# Fitting a helical minibinder to a polyketide cyclase

The site on this polyketide cyclase, from an unclassified member of the Gemmatimonadota, poses a problem of mixed chemistry. Aromatic rings and leucines lie close to arginines and other polar groups, spread over helices, strands and loops. A binder has to cover the greasy surface without stranding the charges beside it.

Target sequence: MQEIRTTADIHATPERVWAVLTDFGAYRDWNPFITSASGALQPGERLELRLEPPGANGRTVRAVLLEAEPGRELRWLVEGWLSGLLDEHHCISIVDKGPNRTHVIQRSTFTGLLVPFHRARIETNLREGFETMNRALKQRVQTA

Starting binder, 77 residues: MTKEELEEKAELDEELQDAFDELMDAGNEFQEFRLENDDKDSKEYKKYRKLFRKYVKKFLKEAKKLQEFEEEVEEEN

In silico complex, binder last:
């Protein structure tokens, strides 16, 4: 199992962070890593996401939304090529840290037969993508 | 490891990386095709699946070569 974890401390309420993260149609306006997103905010429904990781080719993926707990957690499973080869589970956790302060944790977990061959440069590119997204999220929620 | 073993490992690593990159491209292309094409019996769907499976086999072959090399080096140490 391989995990990529990034964090951000944001001067905004958990509700504001949630609103920006779940406004999928607006991702194209602020999100440099997930450059477009669409789908219903309901567990079991599918999302379509355009990923543009730095240093790698962009790709469009479909994911199943697993959890959408308001102000707390957004979680999805990326639909892979074949189940069991390289499966990606992504979770965004929103932690209330007091008045107008929120800690955001993004975690991608990779499982499957191909995980041992998932090279360090792929991990580096994905980590940089999430860190760039975190900075953009922070800027988006704080500039209102 | 000897200099020759380090060079052989580097070549095997590069070949495996190339095979993995090709597999990633083929898998991502197959997945993007499936986003808009759900007829698993069509000739086009079968063509994408066959190509993807070809690259899976190629990747596993290269991974086995590297694994066997590493086992030989460990037995010598």
């Amino acid at each position: 199992m391989q995990e990529i974890r990034t964090t951000a401390d944001i001067h905004a309420t958990p509700e504001r962070v949630w609103a920006v993260l779940t406004d999928f149609g607006a991702y194209r306006d602020w999100n440099p890593f997930i450059t477009s997103a669409s789908g219903a905010l309901q567990p079991g429904e599918r999302l379509e996401l355009r990923l543009e990781p730095p240093g790698a080719n962009g790709r469009t993926v479909r994911a199943v939304l697993l959890e959408a707990e308001p102000g707390r957690e957004l979680r999805w499973l990326v639909e892979g090529w074949l189940s069991g080869l390289l499966d990606e589970h992504h979770c965004i956790s929103i932690v209330d840290k007091g008045p107008n302060r929120t800690h955001v944790i993004q975690r991608s977990t990779f499982t499957g037969l191909l995980v041992p061959f998932h090279r360090a440069r792929i991990e580096t590119n994905l980590r940089e993508g999430f860190e760039t997204m975190n900075r953009a999220l922070k800027q988006r929620v704080q500039t209102a | 490891m000897t200099k020759e073993e380090l060079e052989e490992k580097a070549e095997l690593d590069e070949e495996l990386q190339d095979a993995f990159d090709e597999l990633m491209d083929a898998g991502n292309e197959f997945q993007e095709f499936r986003l808009e094409n759900d007829d698993k019996d069509s000739k086009e769907y079968k063509k994408y699946r066959k190509l993807f499976r070809k690259y899976v086999k190629k990747f596993l072959k290269e991974a086995k070569k590297l694994q066997e090399f590493e086992e030989e080096v460990e037995e010598e140490n």

Every structure and every effect on binding described here is predicted by computation, and none is measured. The starting binder has no reliably predicted position on the target. Each mutant is compared with the parent, meaning the best design up to that point, and all substitutions are in the binder.

## 1. L23F/M24F

L23F/M24F scores above the starting design and becomes the parent. The binder now adopts a defined position, with both new rings projecting from helix 1 onto target loop residues: F23 against W81 and L82, and F24 against L82 and L86. Broad, rigid rings plausibly cover this hydrophobic patch better than leucine and methionine do, though the credit cannot be divided between them.

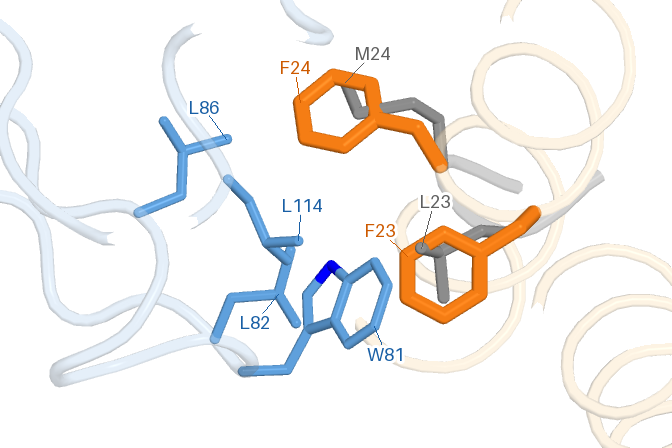
L23F and M24F beside target W81, L82, L86 and L114, with old side chains in gray, new ones in orange and target residues in blue. Here and below, any dashes link polar atoms that lie close in one sampled model; only those that persist from model to model count as bonds in the text.

## 2. L35M

L35M also scores above its parent and is carried forward. Farther along helix 1, leucine rests against the target's strand residue R62, whereas methionine reaches both R62 and T60. Its longer, unbranched chain probably lies more easily along the nonpolar parts of these polar residues.

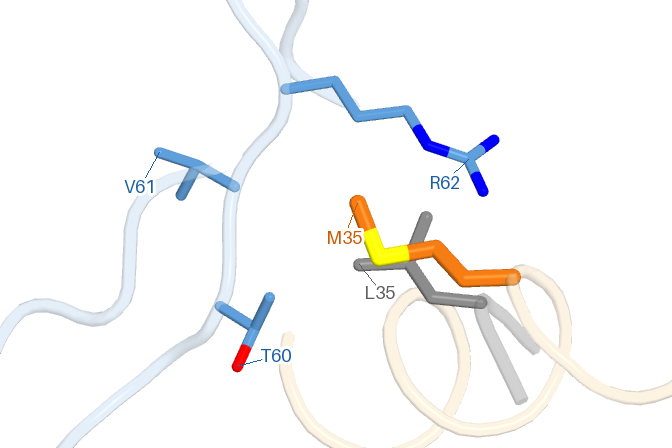
L35M with target T60, V61 and R62.

## 3. D21E/F24I/Q31M

D21E/F24I/Q31M falls far below the parent, and its placement on the target becomes uncertain. In the parent, D21 forms a salt bridge with target R121, Q31 lies against target W81, and F24 touches target L82, L86, H118 and R121. Losing that well-connected ring is a plausible cause, but lengthening the acid or replacing the amide could also contribute.

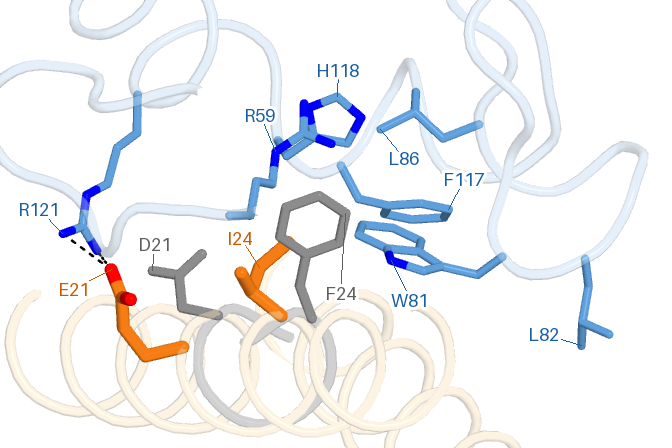
F24I and D21E among target R59, W81, L82, L86, F117, H118 and R121.

## 4. G27V

With G27V alone, the mutant scores far below the parent and cannot be docked reliably. The binder's G27, midway along helix 1, only grazes target W81. That slight contact may conceal a tight fit, in which the absence of a side chain lets the helix approach the indole and valine holds it away.

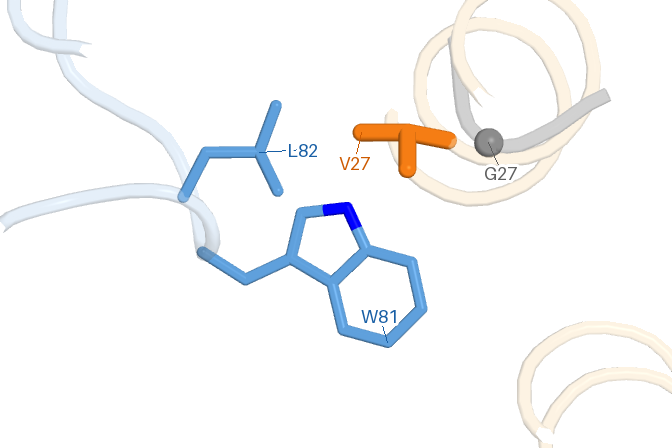
G27V next to target W81 and L82.

## 5. F20W/E32R

F20W/E32R lands far below the parent, with no dependable binding geometry. The parent's F20 nestles against L114, F117 and H118 on a target helix. Its E32 forms a salt bridge with target R50 and both touches and hydrogen bonds to target T60. Tryptophan may be too bulky for the first site, while arginine brings a like charge toward R50 at the second. Either could explain the loss.

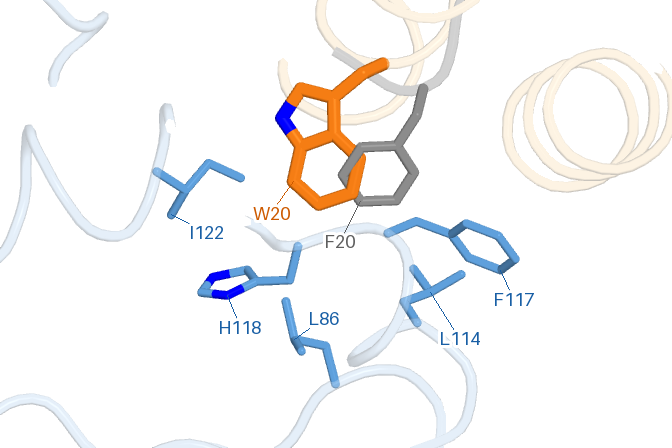
F20W among target L86, L114, F117, H118 and I122.

## 6. F24L

F24L scores far below the parent, and the predicted complex is no longer trustworthy. This mutant isolates the ring that links target L82 and L86 to H118 and R121. Hydrophobicity alone appears insufficient: leucine here, like isoleucine and the original methionine, lacks the broad, flat face that could span both groups.

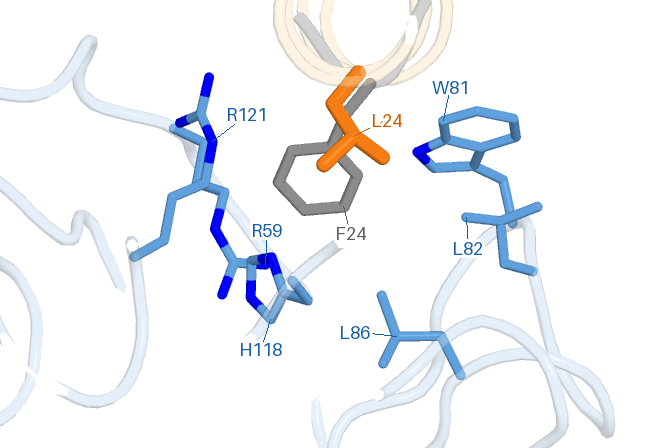
F24L, with the mutant laid onto the parent's pose, near target R59, W81, L82, L86, H118 and R121.

## 7. N28R/F59A

The pair N28R/F59A scores far below the parent and leaves the docking unresolved. In the parent, N28 leans against target R59 and hydrogen bonds to target W81, while the binder's F59, on helix 2, covers target L114 and F117. The mutant places a positive charge near an arginine and removes a hydrophobic ring, and this comparison cannot separate the two effects.

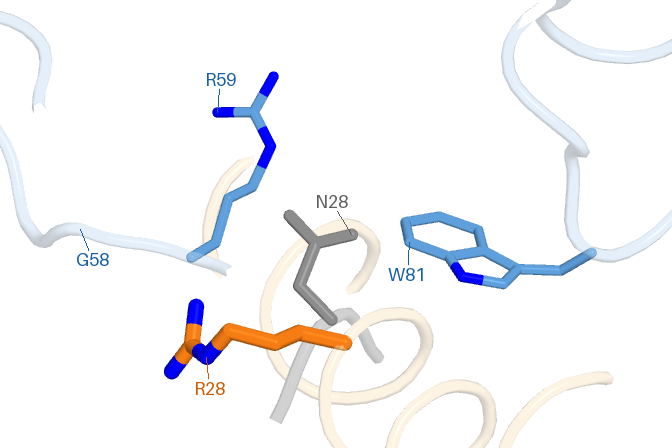
N28R beside target G58, R59 and W81.

## 8. L16E/D25E

L16E/D25E scores below the parent, and the binder shifts on the target. Position 16 exchanges hydrophobic contact with target F117 for a salt bridge to target R121. Meanwhile E25 holds no lasting contact, whereas D25 hydrogen bonds to target N57 and already pairs with R121.

The binder's Q17 moves its hydrogen bond from the F117 backbone to R121. Its F20 leaves L114 and F117 for R121, and its F23 picks up L114. The new contacts around the arginine apparently fail to repay those given up.

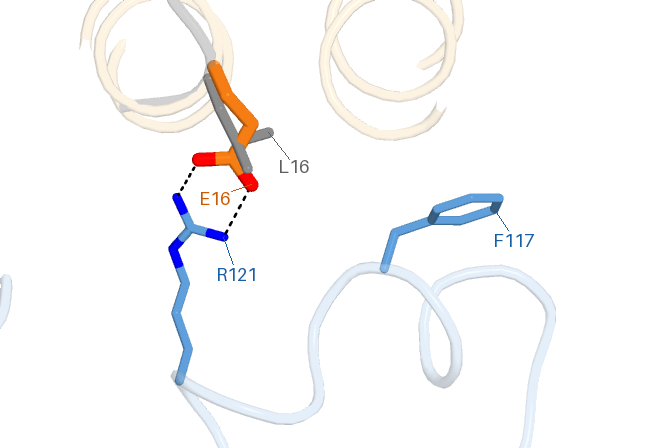
L16E with target F117 and R121, with the parent binder laid onto the new pose.

## 9. D21E/N28V/E32L

D21E/N28V/E32L comes in far below the parent, with no credible placement. All three substitutions alter polar contacts on helix 1. Valine cannot keep N28's hydrogen bond to target W81, leucine cannot keep E32's bonds to target R50 and T60, and glutamate lengthens the acid that pairs with target R121. The combined loss of polar pairing is a likely explanation.

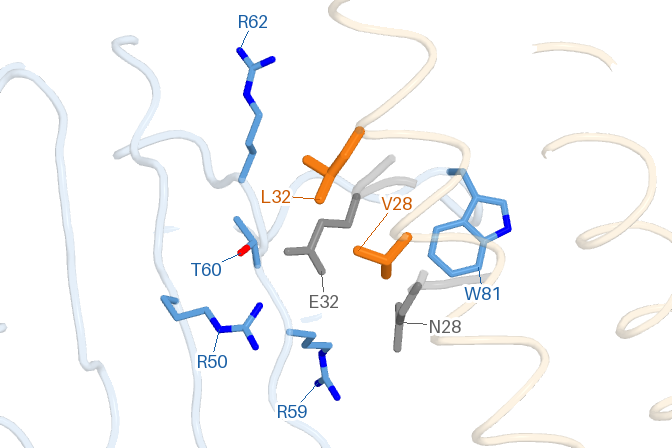
E32L and N28V near target R50, R59, T60, R62 and W81.

## 10. G27N/F59H

For G27N/F59H, the score is far below the parent's and the binder's position is unclear. Asparagine adds bulk where glycine approaches target W81. On helix 2, histidine keeps a ring but offers a smaller, more polar one to target L114 and F117. Crowding would agree with G27V, although the histidine may carry a cost of its own.

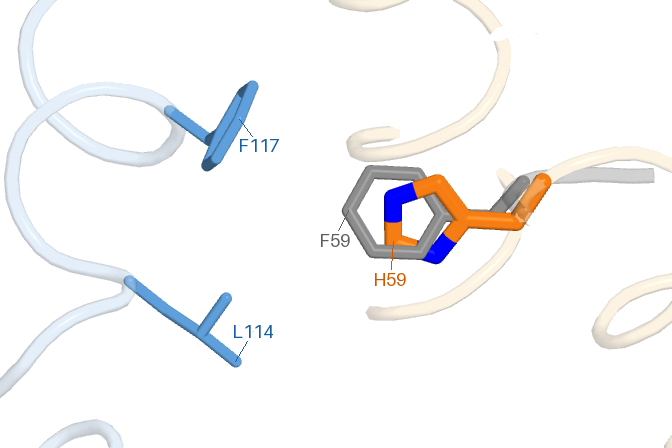
F59H, with the mutant laid onto the parent's pose, beside target L114 and F117.

## 11. N28R

On its own, N28R scores far below the parent. A docked complex survives, with R28 still against target R59, but the hydrogen bond to target W81 is gone. The binder's D25 also loses its hydrogen bond to target N57, and its E32 loses both the R50 salt bridge and the T60 hydrogen bond. New contact between binder F24 and W81 does not compensate. A long cation among the target's arginines seems to disturb the surrounding polar network.

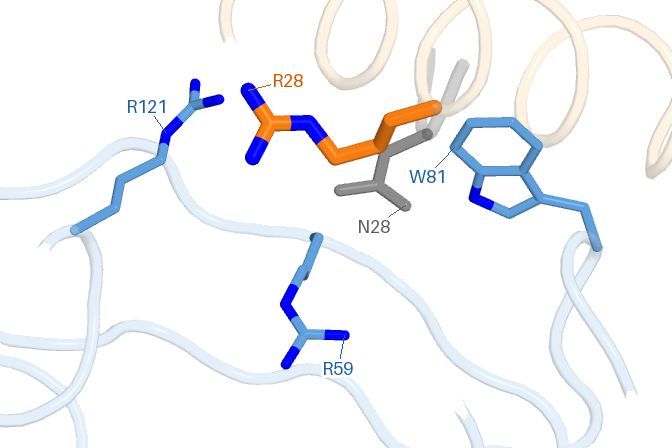
N28R with target R59, W81 and R121.

## 12. L16F/M35L/F52K

L16F/M35L/F52K drops far below the parent and has no well-defined docking. Phenylalanine enlarges the side chain beside target F117, and M35L reverses the earlier gain at target T60 and R62. On helix 2, F52K replaces a ring that lies against target W81 with a flexible charge. Only the reversal has separate evidence against it, so the other shares of the loss are unknown.

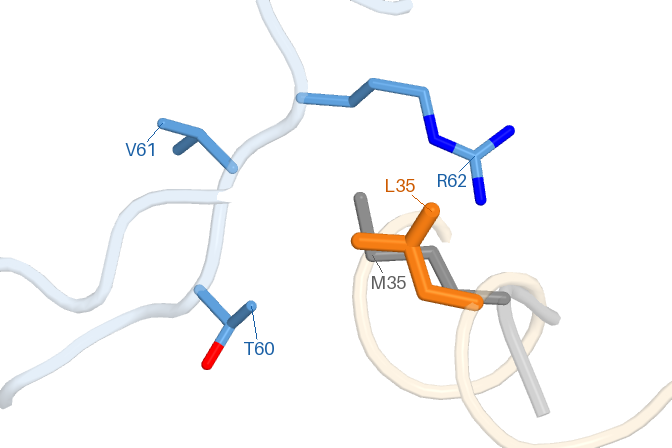
M35L beside target T60, V61 and R62.

## 13. G27H/M35G

G27H/M35G scores far below the parent, and no reliable complex emerges. Histidine puts a ring into the apparently narrow space by target W81, while glycine removes the side chain that reaches target T60 and R62. Glycine also tends to destabilize helices, so crowding, lost contact and a looser helix 1 are all possible causes.

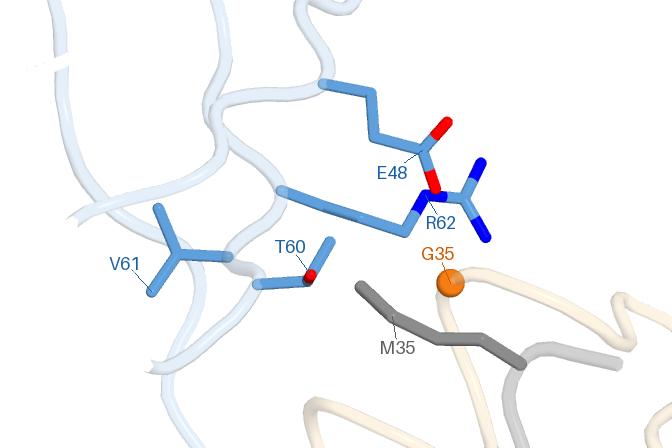
M35G near target E48, T60, V61 and R62.

## 14. F20W/F23E/Q31W

The triple mutant F20W/F23E/Q31W sits far below the parent, its orientation uncertain. F23E puts a carboxylate where a ring meets target W81 and L82, a poor chemical match. The tryptophans add bulk against target L114, F117 and H118 at position 20, and against W81 at position 31. Both mutants containing F20W lose heavily, but neither isolates it.

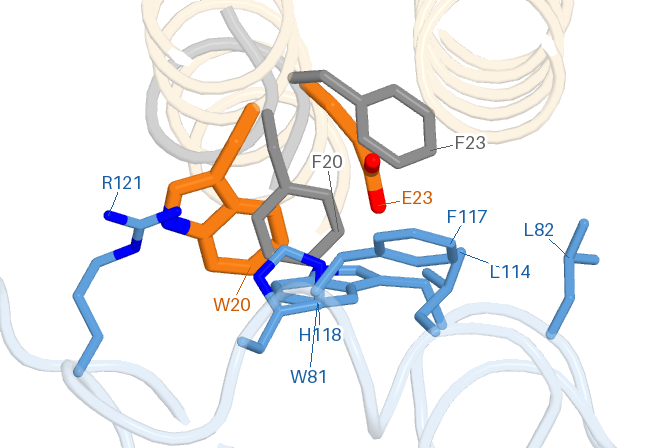
F20W and F23E among target W81, L82, L114, F117, H118 and R121.

## 15. E32A/F59Y

E32A/F59Y scores far below the parent and does not settle convincingly on the target. Alanine removes the carboxylate that engages target R50 and T60, and tyrosine adds a hydroxyl to the ring covering target L114 and F117. Every replacement of binder E32 or F59 has accompanied a large loss, though always alongside another substitution.

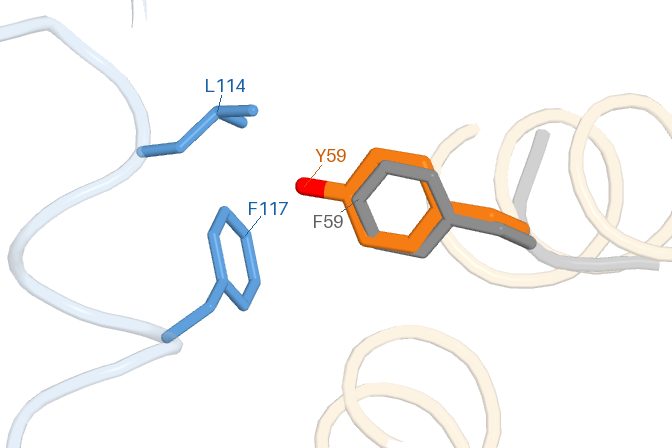
F59Y, with the mutant laid onto the parent's pose, beside target L114 and F117.

## 16. G27Y

G27Y puts the mutant far below the parent, again without a dependable docked structure. An aromatic ring beside target W81 could in principle stack with the indole. However, valine and tyrosine each lose alone, and asparagine and histidine lose in combination. A shortage of room is the simplest explanation for such different side chains faring alike.

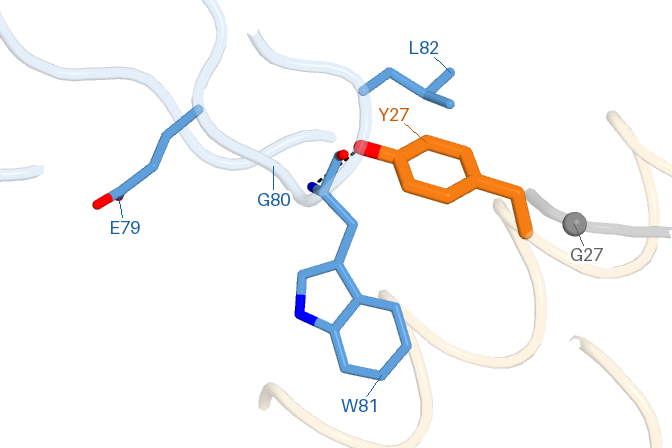
G27Y near target E79, G80, W81 and L82.

## 17. F20Y

F20Y scores above the parent and takes its place. Tyrosine retains phenylalanine's contacts with target L114, F117 and H118 and adds a hydrogen bond to H118. Unlike tryptophan, it preserves the ring's shape, and its hydroxyl has a partner within reach, which probably accounts for the gain.

Other binder residues adjust. F23 gains target L114, F24 trades target L86 for R59, and E32's hydrogen bond moves to the backbone of target T60.

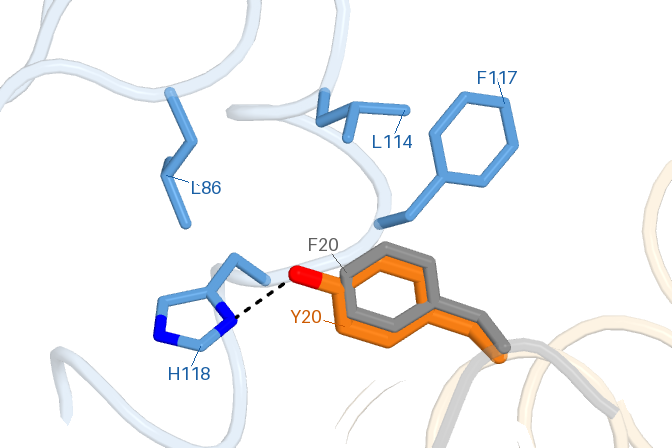
F20Y among target L86, L114, F117 and H118.

## 18. Q31H

Q31H scores about level with the parent and is not carried forward. Histidine lies against target W81 just as glutamine does. Both offer a flat polar group of moderate size, and the indole appears to accept either.

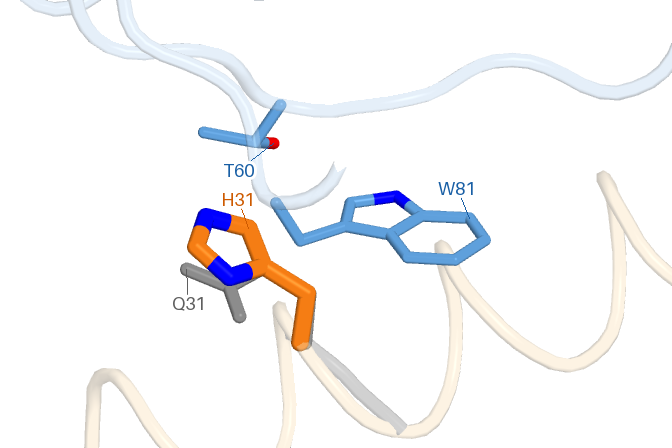
Q31H with target T60 and W81.

## 19. L16A/Q31H/R34T

L16A/Q31H/R34T scores above the parent, and all three substitutions are kept. On helix 1, A16 only brushes target F117, which leucine contacts more fully. H31 remains against target W81, and T34 gives up arginine's marginal contact with that residue. Since Q31H alone changes little, the gain presumably involves position 16, position 34 or the combination. The contacts do not explain it.

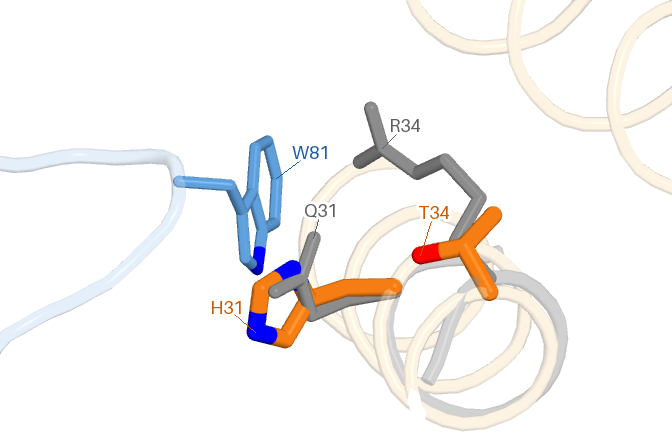
Q31H and R34T beside target W81.

## The resulting design

The best design overall carries L16A/F20Y/L23F/M24F/Q31H/R34T/L35M. It scores far above the start, and its interface is predicted with confidence.

Final binder: MTKEELEEKAELDEEAQDAYDEFFDAGNEFHEFTMENDDKDSKEYKKYRKLFRKYVKKFLKEAKKLQEFEEEVEEEN

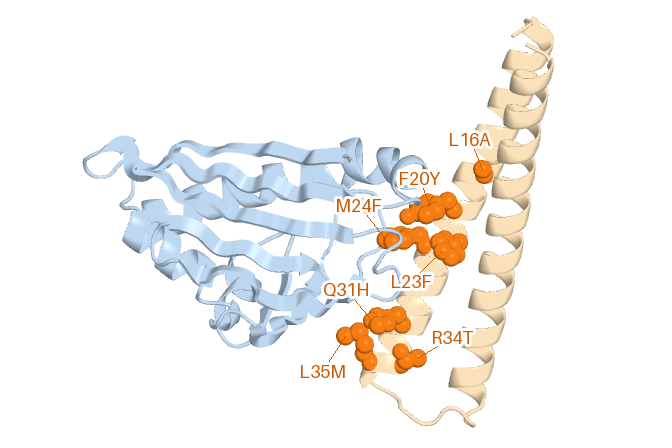
The whole final complex, with the target in pale blue, the binder in pale orange and side chains that differ from the start as orange spheres.

## What the target wants

The predictions favor an aromatic core on the binder's helix 1. Y20 meets target L114, F117 and H118 and hydrogen bonds to the histidine. F23 covers target W81, L82 and L114, and F24 spans target R59, L82, H118 and R121. From helix 2, F52 adds a ring against W81 and F59 adds one against L114 and F117, although neither is tested alone.

Around this core, the favored designs keep closely matched polar groups. Binder D21 and D25 pair with target R121, and D25 also bonds to N57. Binder E32 pairs with target R50, while binder Q17 and N28 hydrogen bond to the F117 backbone and W81, respectively. Methionine is preferred to leucine at binder position 35, by target R62, and either glutamine or histidine serves at 31. Small side chains are acceptable at 16 and 34, at least together.

The clearest things to avoid are a side chain at binder position 27, an aliphatic replacement for F24 and arginine at 28. With less certainty, because the substitutions come in groups, the predictions also discourage tryptophan at 20, a charge in place of F23 or F52, any tested replacement of F59, longer acids at 21 and 25, and loss of the acid at 32.